# Side-chain replacements in a minibinder against a sigma-70 region 4 protein

The target was an RNA polymerase sigma-70 region 4 domain-containing protein from Eubacteriales, possibly a single domain of it. The site was a helical surface rich in glutamate, with hydrophobic residues among the charges.

Target sequence: MSNTLNRIRKYRELLADINEIDIRIQELEEDILGISGQGMEERTGKTYKITSSVEQQAEKLIEKKEQLYREQIIKKRELKRIENAITILTEEERDIMQIVHIEHRKYYVVQEKLKLSYQRVKQLEKQAAKKMEKYIY

Starting 84-residue minibinder: SGEVEAQIREVEAQLAELEAAVRPGNRKLQRYARHVRRLIEEVRELKAAVEAGEDVAENMRRIRMKIRLIRVIQGIIARKAANQ

Here is the predicted structure of the unmutated complex.
Amino acid sequence: MSNTLNRIRKYRELLADINEIDIRIQELEEDILGISGQGMEERTGKTYKITSSVEQQAEKLIEKKEQLYREQIIKKRELKRIENAITILTEEERDIMQIVHIEHRKYYVVQEKLKLSYQRVKQLEKQAAKKMEKYIY
Amino acid sequence: SGEVEAQIREVEAQLAELEAAVRPGNRKLQRYARHVRRLIEEVRELKAAVEAGEDVAENMRRIRMKIRLIRVIQGIIARKAANQ
């Protein structure tokens, strides 16, 4: 299987990874707010004081979030490259990529939809992969 | 709502003051300030989603949590900038 098709087949995994990173970032933010404790940060008669433990955890949070954002940006760019490459395909070529490679379904599904032989589907698949190659590299 | 917008403007104004107080060579506090700026952008994106009717209750909860986080980090910046 070509390198282009292998990367297209990762599309759903990329989406899941991007969403998982959002979940992890939200959990990190909620954890620090829970650890800081609203009551512990409200002191009678004095300005709000942040403990060194809260500060250390905020520093760790910022570092972890930046790492996660960097990972997520890379995955989002890959997703956009795949989506962009799909836009230049014919409707038949797009159906093949979507059904067989993004959805991981068998060729007979797209053969029935397009009313095409296996051989013709494979020919269109090869043409599509070649077209997409310069946008996914 | 107008309350969220007022809170956003308040934290933006405080960030601007903190950025002016942080020395250009203080990489740690500059990093924290950039993180606060990103959080403010995220709050505005969530506000736009709420105005569009998308997951209003959950997105309002996220807005409130991010504003609290912004204020915590700004408090850290303010304290450390006073000791530069």

The binder's second helix lay along target Glu59, Ile62, Lys65, Glu66 and Tyr69, while its third met Glu29, Glu30, Leu33 and Glu55. All structures and binding outcomes here were computed rather than measured. Each candidate was built on the running best, initially the starting design, and compared with it.

## R79H

Binder Arg79, in the third helix, formed a salt bridge with target Glu55. R79H had no appreciable predicted effect on binding and was not kept. Histidine only grazed Glu55, suggesting that this bridge was dispensable.

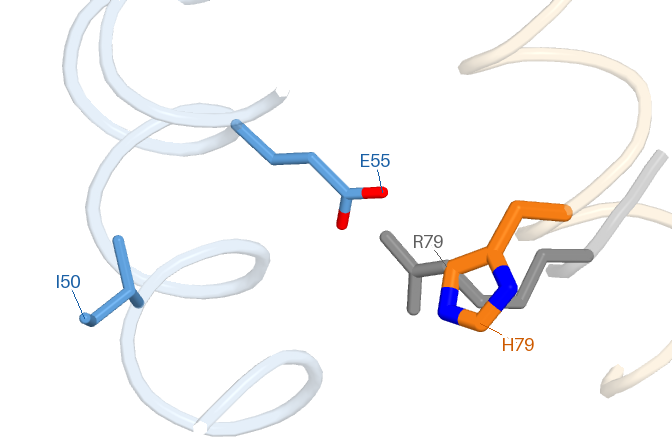
R79H near target Ile50 and Glu55, with the old side chain gray, the new one orange and target residues blue. These views use one predicted model apiece and draw its polar contacts as dashes; the discussion ignores those that don't recur across predictions.

## M65R

Binder Met65, also in the third helix, rested against target Glu30 and Leu33. With M65R, predicted binding improved, making this the running best.

Arginine retained the Leu33 contact and the pose shifted. Binder Glu17 gained a salt bridge to target Lys46, and binder Tyr32 and His35 gained hydrogen bonds to target Glu63 and Glu66, although binder Arg61 lost its bridge to target Glu30. Arginine probably suited this spot by bringing a long aliphatic stem and a positive tip to an acidic neighborhood.

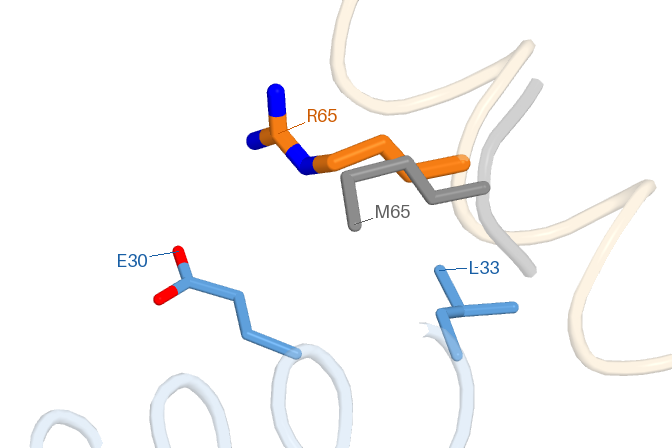
M65R beside target Glu30 and Leu33.

## K28W/R31L/R38L

In the second helix, binder Lys28 paired with target Glu59, Arg31 paired with Glu63 and Glu66, and Arg38 lay against Tyr69. K28W/R31L/R38L was expected to weaken binding greatly and was dropped.

The binder took a different pose, with both leucines on target Met40 and the tryptophan lacking a steady partner. Removing three positive charges together may have unmoored the helix from its glutamates.

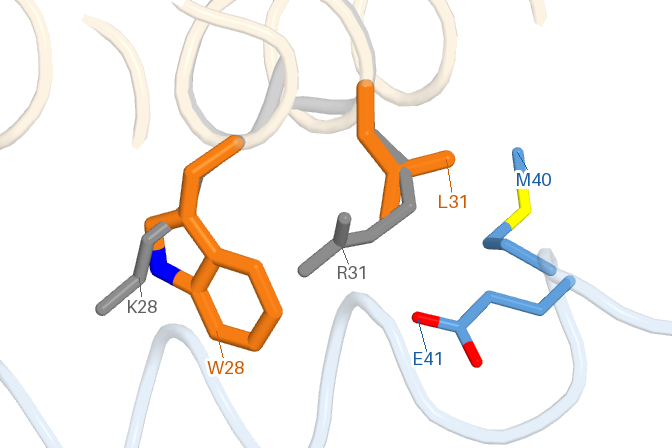
R31L and K28W with target Met40 and Glu41, the old binder superimposed on the new pose.

## L39H

Binder Leu39, in the second helix, made only glancing contact with target Glu29 and Lys65. Once L39H was introduced, the modelled interaction weakened, so leucine stayed.

Histidine hydrogen-bonded to target Lys65, but the binder's Glu17 bridge disappeared and its Arg31 stopped resting against target Glu66. The new bond apparently did not repay those disturbances.

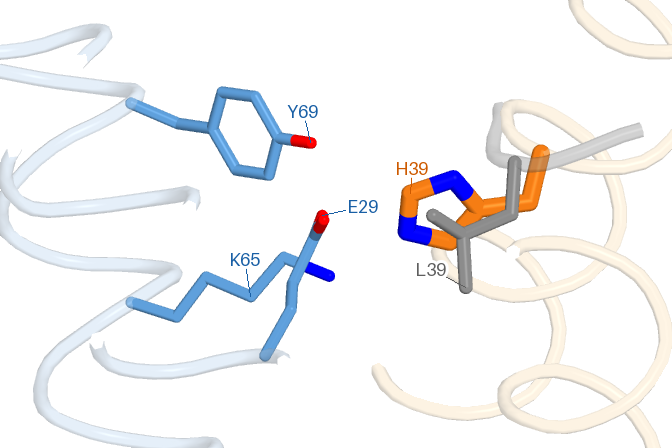
L39H among target Glu29, Lys65 and Tyr69.

## R65F

Binder Arg65 lay against target Leu33. For the R65F variant, predicted binding deteriorated, and arginine was retained.

Phenylalanine also reached Leu33, but the pose shifted and the three polar contacts gained with M65R vanished. Since methionine, arginine and phenylalanine all touched Leu33, arginine's advantage probably came from its charge or the pose it supported.

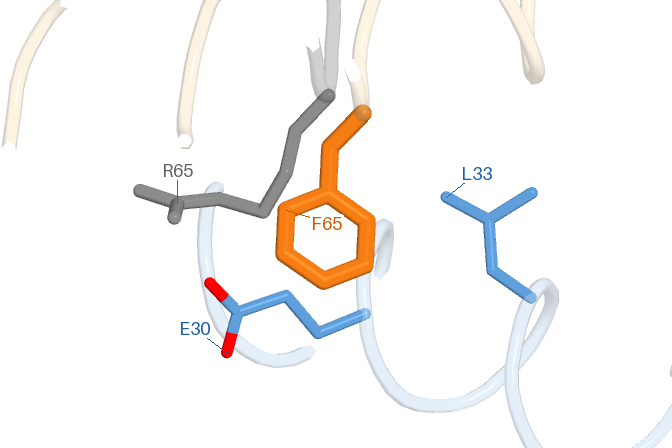
R65F beside target Glu30 and Leu33.

## L39M/E42R/L69I

Binder Leu39 skimmed target Glu29 and Lys65, while Glu42 hydrogen-bonded to target Tyr69 and sat near the like-charged Glu29. Binder Leu69, in the third helix, nestled against target Glu29 and Ile32. The L39M/E42R/L69I variant performed far worse than the running best in the predictions and was discarded.

Methionine remained peripheral, arginine found no lasting partner, and isoleucine touched target Leu33 instead of Ile32. The pose shifted and two salt bridges broke. Lost hydrogen bonding or altered packing could have been responsible, but the replacements could not be separated.

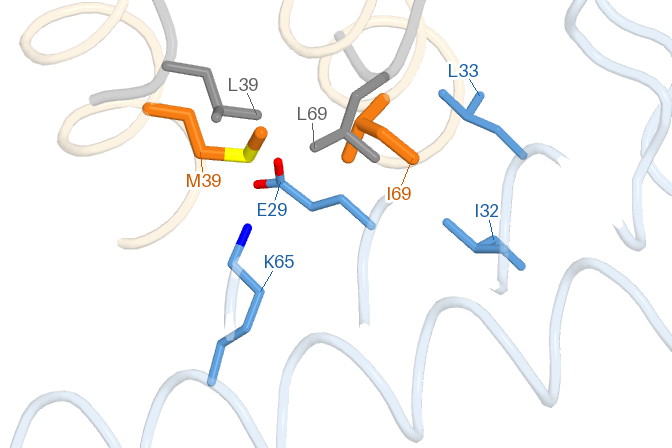
L69I and L39M near target Glu29, Ile32, Leu33 and Lys65.

## V72A

Binder Val72, in the third helix, sat against target Ser36. V72A was predicted to be strongly unfavorable and was not kept.

Alanine scarcely reached target Ser36 and Met40. Binder Ile76 also lost contact with target Ile50 and Glu55, and the Glu17 bridge broke. Valine's two extra methyl groups likely filled space needed to seat this helix.

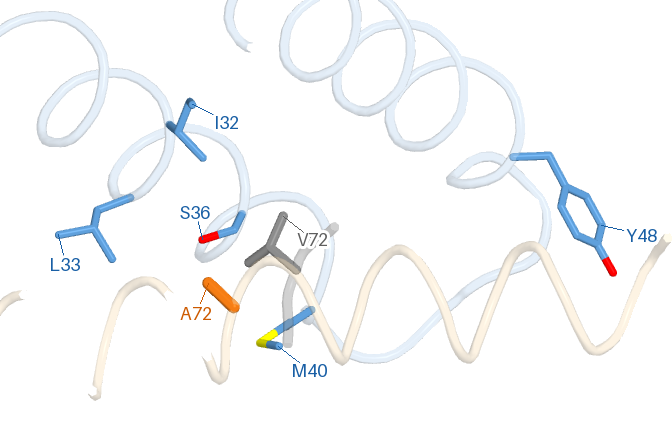
V72A with target Ile32, Leu33, Ser36, Met40 and Tyr48.

## L69Y

Binder Leu69 contacted target Glu29 and Ile32. With L69Y, computed binding weakened sharply, so leucine remained.

Tyrosine additionally touched target Leu33 and hydrogen-bonded to Lys65, while binder His35 lost its hydrogen bonds to target Lys65 and Glu66. The ring probably fitted less well than leucine, and its hydroxyl may have competed with His35.

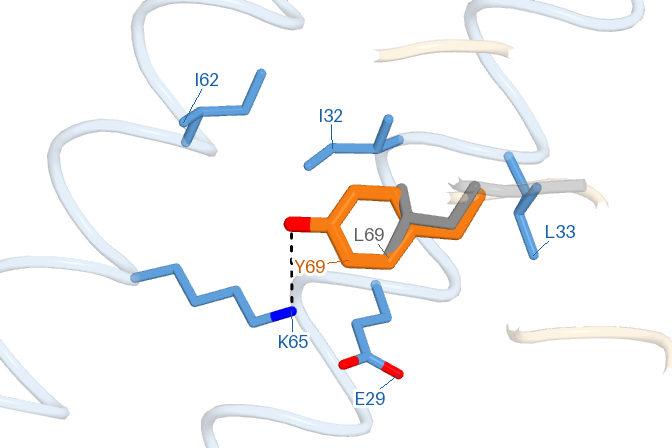
L69Y among target Glu29, Ile32, Leu33, Ile62 and Lys65.

## K28N/G75Y/R79H

Binder Lys28 and Arg79 formed salt bridges with target Glu59 and Glu55, respectively, and Gly75 in the third helix brushed target Thr47 and Tyr48. K28N/G75Y/R79H was expected to weaken binding and was set aside.

Asparagine had no stable contact, histidine hydrogen-bonded to Glu55, and tyrosine leaned on target Ile50, which binder Ile76 no longer reached. Binder Glu17 and Tyr32 each lost a polar contact. Because R79H alone had been neutral, the other replacements were the likelier causes.

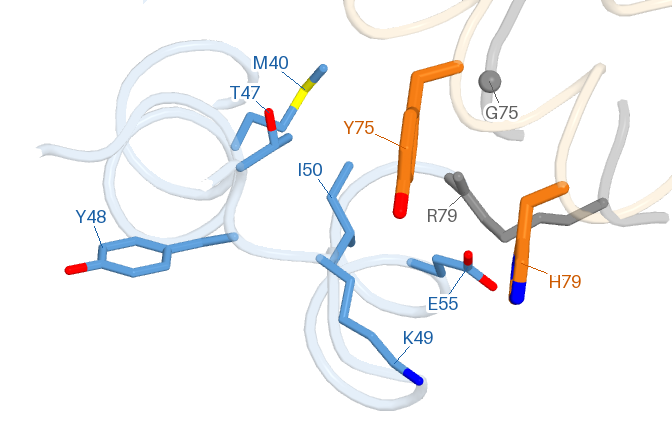
R79H and G75Y near target Thr47, Tyr48, Ile50 and Glu55.

## K28Y/R38V/R68M

Binder Lys28 paired with target Glu59, Arg38 lay against target Tyr69, and Arg68 in the third helix touched target Leu33. Once K28Y/R38V/R68M was introduced, the predicted interaction persisted essentially unaltered, and the running best stood.

Tyrosine hydrogen-bonded to Glu59, valine lost touch with the target, and methionine only brushed Leu33. Binder His35 gained packing against target Glu66. None of the three original charges seemed indispensable, although gains and losses could have cancelled.

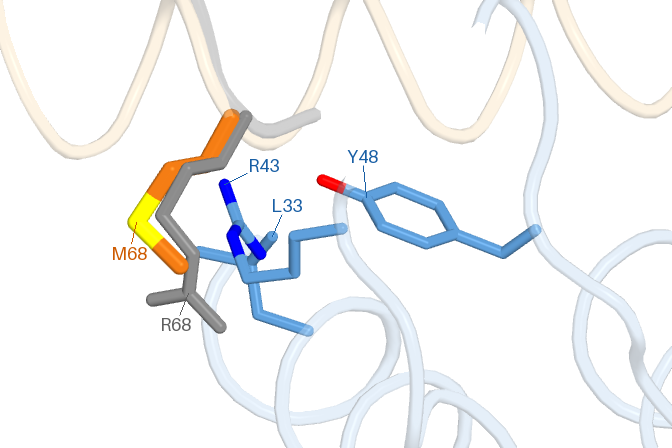
R68M with target Leu33, Arg43 and Tyr48.

## H35Q

Binder His35, in the second helix, hydrogen-bonded to target Lys65 and Glu66 and rested against Lys65 and Tyr69. For the H35Q variant, predicted binding improved, and it became the running best.

Glutamine kept both hydrogen bonds and added one to the backbone of target Ile62. Binder Tyr32 regained a hydrogen bond to target Glu59, while binder Arg31 lost its bridge to Glu66. The flexible amide probably reached a polar arrangement that the rigid ring could not.

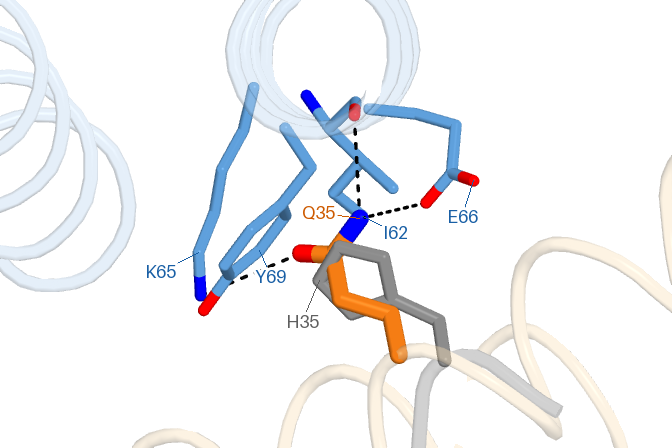
H35Q among target Ile62, Lys65, Glu66 and Tyr69.

## R23D

Binder Arg23 sat in a loop without sustained target contact. The R23D variant performed on par with the running best in the predictions and was not adopted. Aspartate found no partner either, which likely explained why reversing the charge mattered so little.

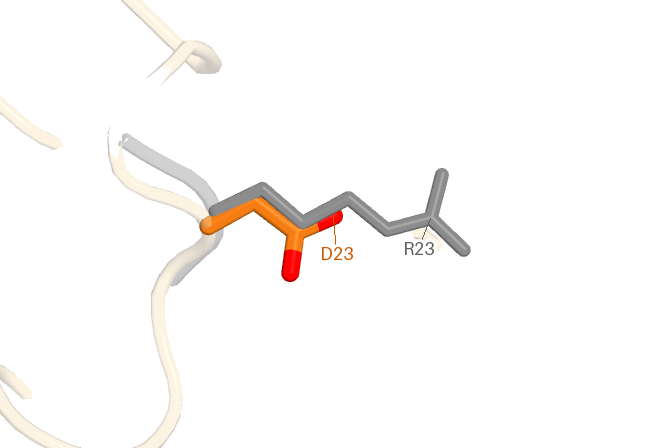
R23D, with no target residue close enough to draw.

## L39N/R68I/L69K

Binder Leu39 grazed target Glu29 and Lys65, Arg68 touched Leu33, and Leu69 fitted against Glu29, Ile32 and Leu33. L39N/R68I/L69K was predicted to be strongly unfavorable and was dropped.

The binder could not be placed reliably, so new contacts could not be assigned. Putting lysine into leucine's largely hydrophobic seat was a plausible cause, though it was not tested alone.

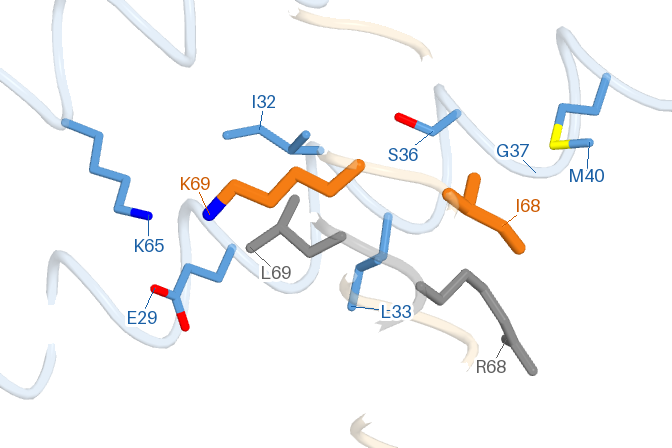
L69K and R68I with target Glu29, Ile32, Leu33, Ser36 and Lys65.

## R31M/E41A/R68E

Binder Arg31 paired with target Glu63 but also sat near the positively charged target Arg70. Binder Glu41, in the second helix, had no regular target contact, and Arg68 touched target Leu33. With R31M/E41A/R68E, predicted binding improved, and all three were carried forward.

Methionine lay against target Glu63 and Glu66, alanine stayed out of contact, and glutamate kept the Leu33 contact. Binder Lys28 gained a bridge to target Glu63, while binder Gln35 lost its bond to target Lys65. Relief of repulsion from Arg70 may have helped, but no single replacement could be credited.

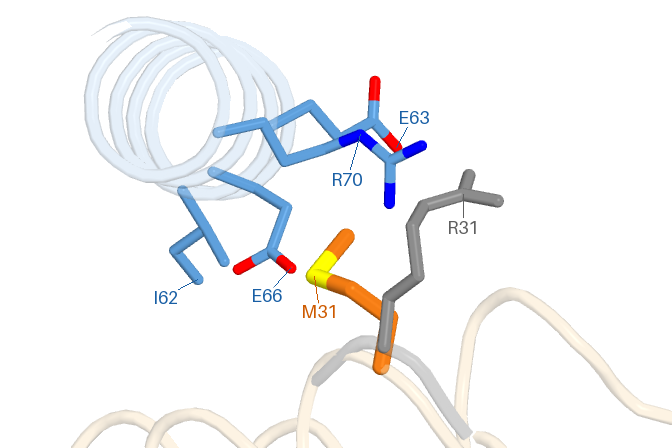
R31M among target Ile62, Glu63, Glu66 and Arg70.

## V72W

Binder Val72 rested on target Ser36. V72W was expected to weaken binding, so valine stayed.

Tryptophan reached target Ile32 as well as Ser36, but binder Tyr32 lost its hydrogen bonds to target Glu59 and Glu63, and binder Ile76 left Glu59. Together with V72A, this suggested a space sized for valine, which alanine underfilled and tryptophan crowded.

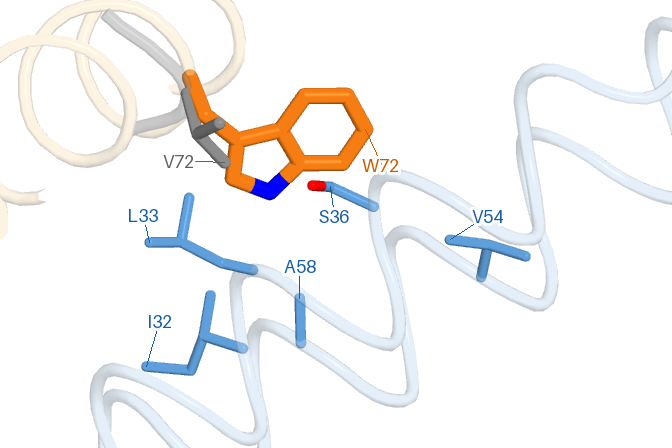
V72W with target Ile32, Leu33, Ser36, Val54 and Ala58.

## L69R

Binder Leu69 fitted against target Glu29, Ile32 and Leu33. Once L69R was introduced, the modelled interaction weakened greatly, and the candidate was discarded.

Arginine formed a salt bridge with Glu29 and a hydrogen bond to its backbone, but gave up Ile32. Binder Lys28 and Tyr32 both lost their polar links to target Glu59. As with tyrosine, added polar bonding apparently could not substitute for leucine's compact fit.

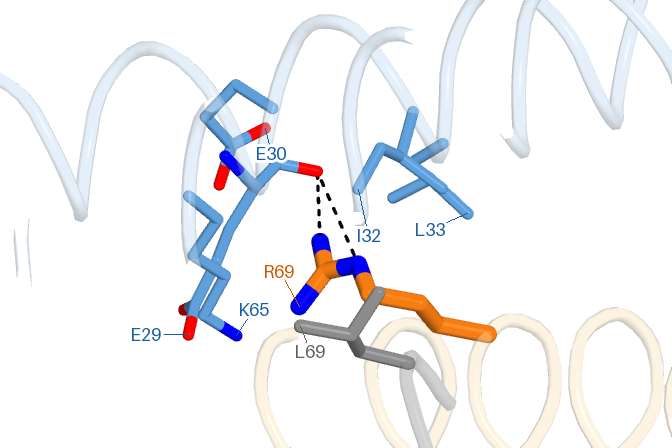
L69R among target Glu29, Glu30, Ile32, Leu33 and Lys65.

## What the predictions favored

The overall best design carried R31M/H35Q/E41A/M65R/R68E. Its predicted binding was far better than that of the starting design, and its interface was modelled with confidence.

Final sequence: SGEVEAQIREVEAQLAELEAAVRPGNRKLQMYARQVRRLIAEVRELKAAVEAGEDVAENMRRIRRKIELIRVIQGIIARKAANQ

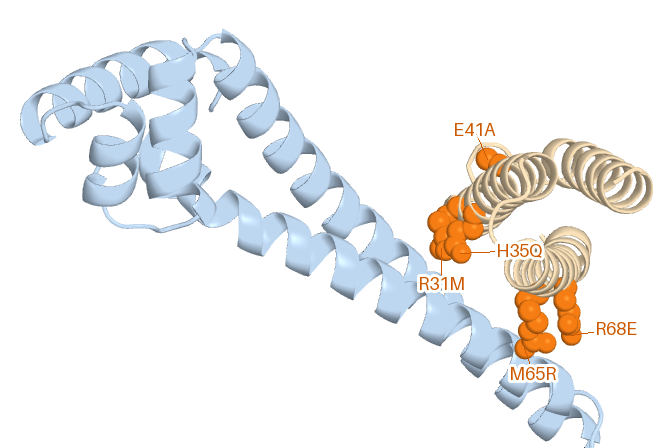
The final complex, with the target pale blue, the binder pale orange and side chains differing from the start as orange spheres.

On the binder's third helix, the predictions favored closely fitting aliphatic side chains: Leu69 against target Glu29, Ile32 and Leu33, and Val72 against Ser36. Binder Ile73 and Ile76 extended that packing to target Ile62, Glu55 and Glu59. Position 65 favored arginine, which in the final model touched target Leu33 and paired with Glu30.

On the second helix, position 35 favored glutamine, bonding to target Glu66 and the Ile62 backbone. Binder Tyr32 bonded to target Glu59 and Glu63, with Met31 fitting alongside. Binder Lys28, Arg38, Lys66, Arg79 and Lys80 paired with surrounding glutamates, although not every charge was needed.

The predictions argued against bulky or charged residues at binder position 69, shrinking or greatly enlarging Val72, histidine at 39, phenylalanine at 65, and making positions 28, 31 and 38 hydrophobic all at once. Extra contacts were generally a poor trade when they disturbed the existing fit.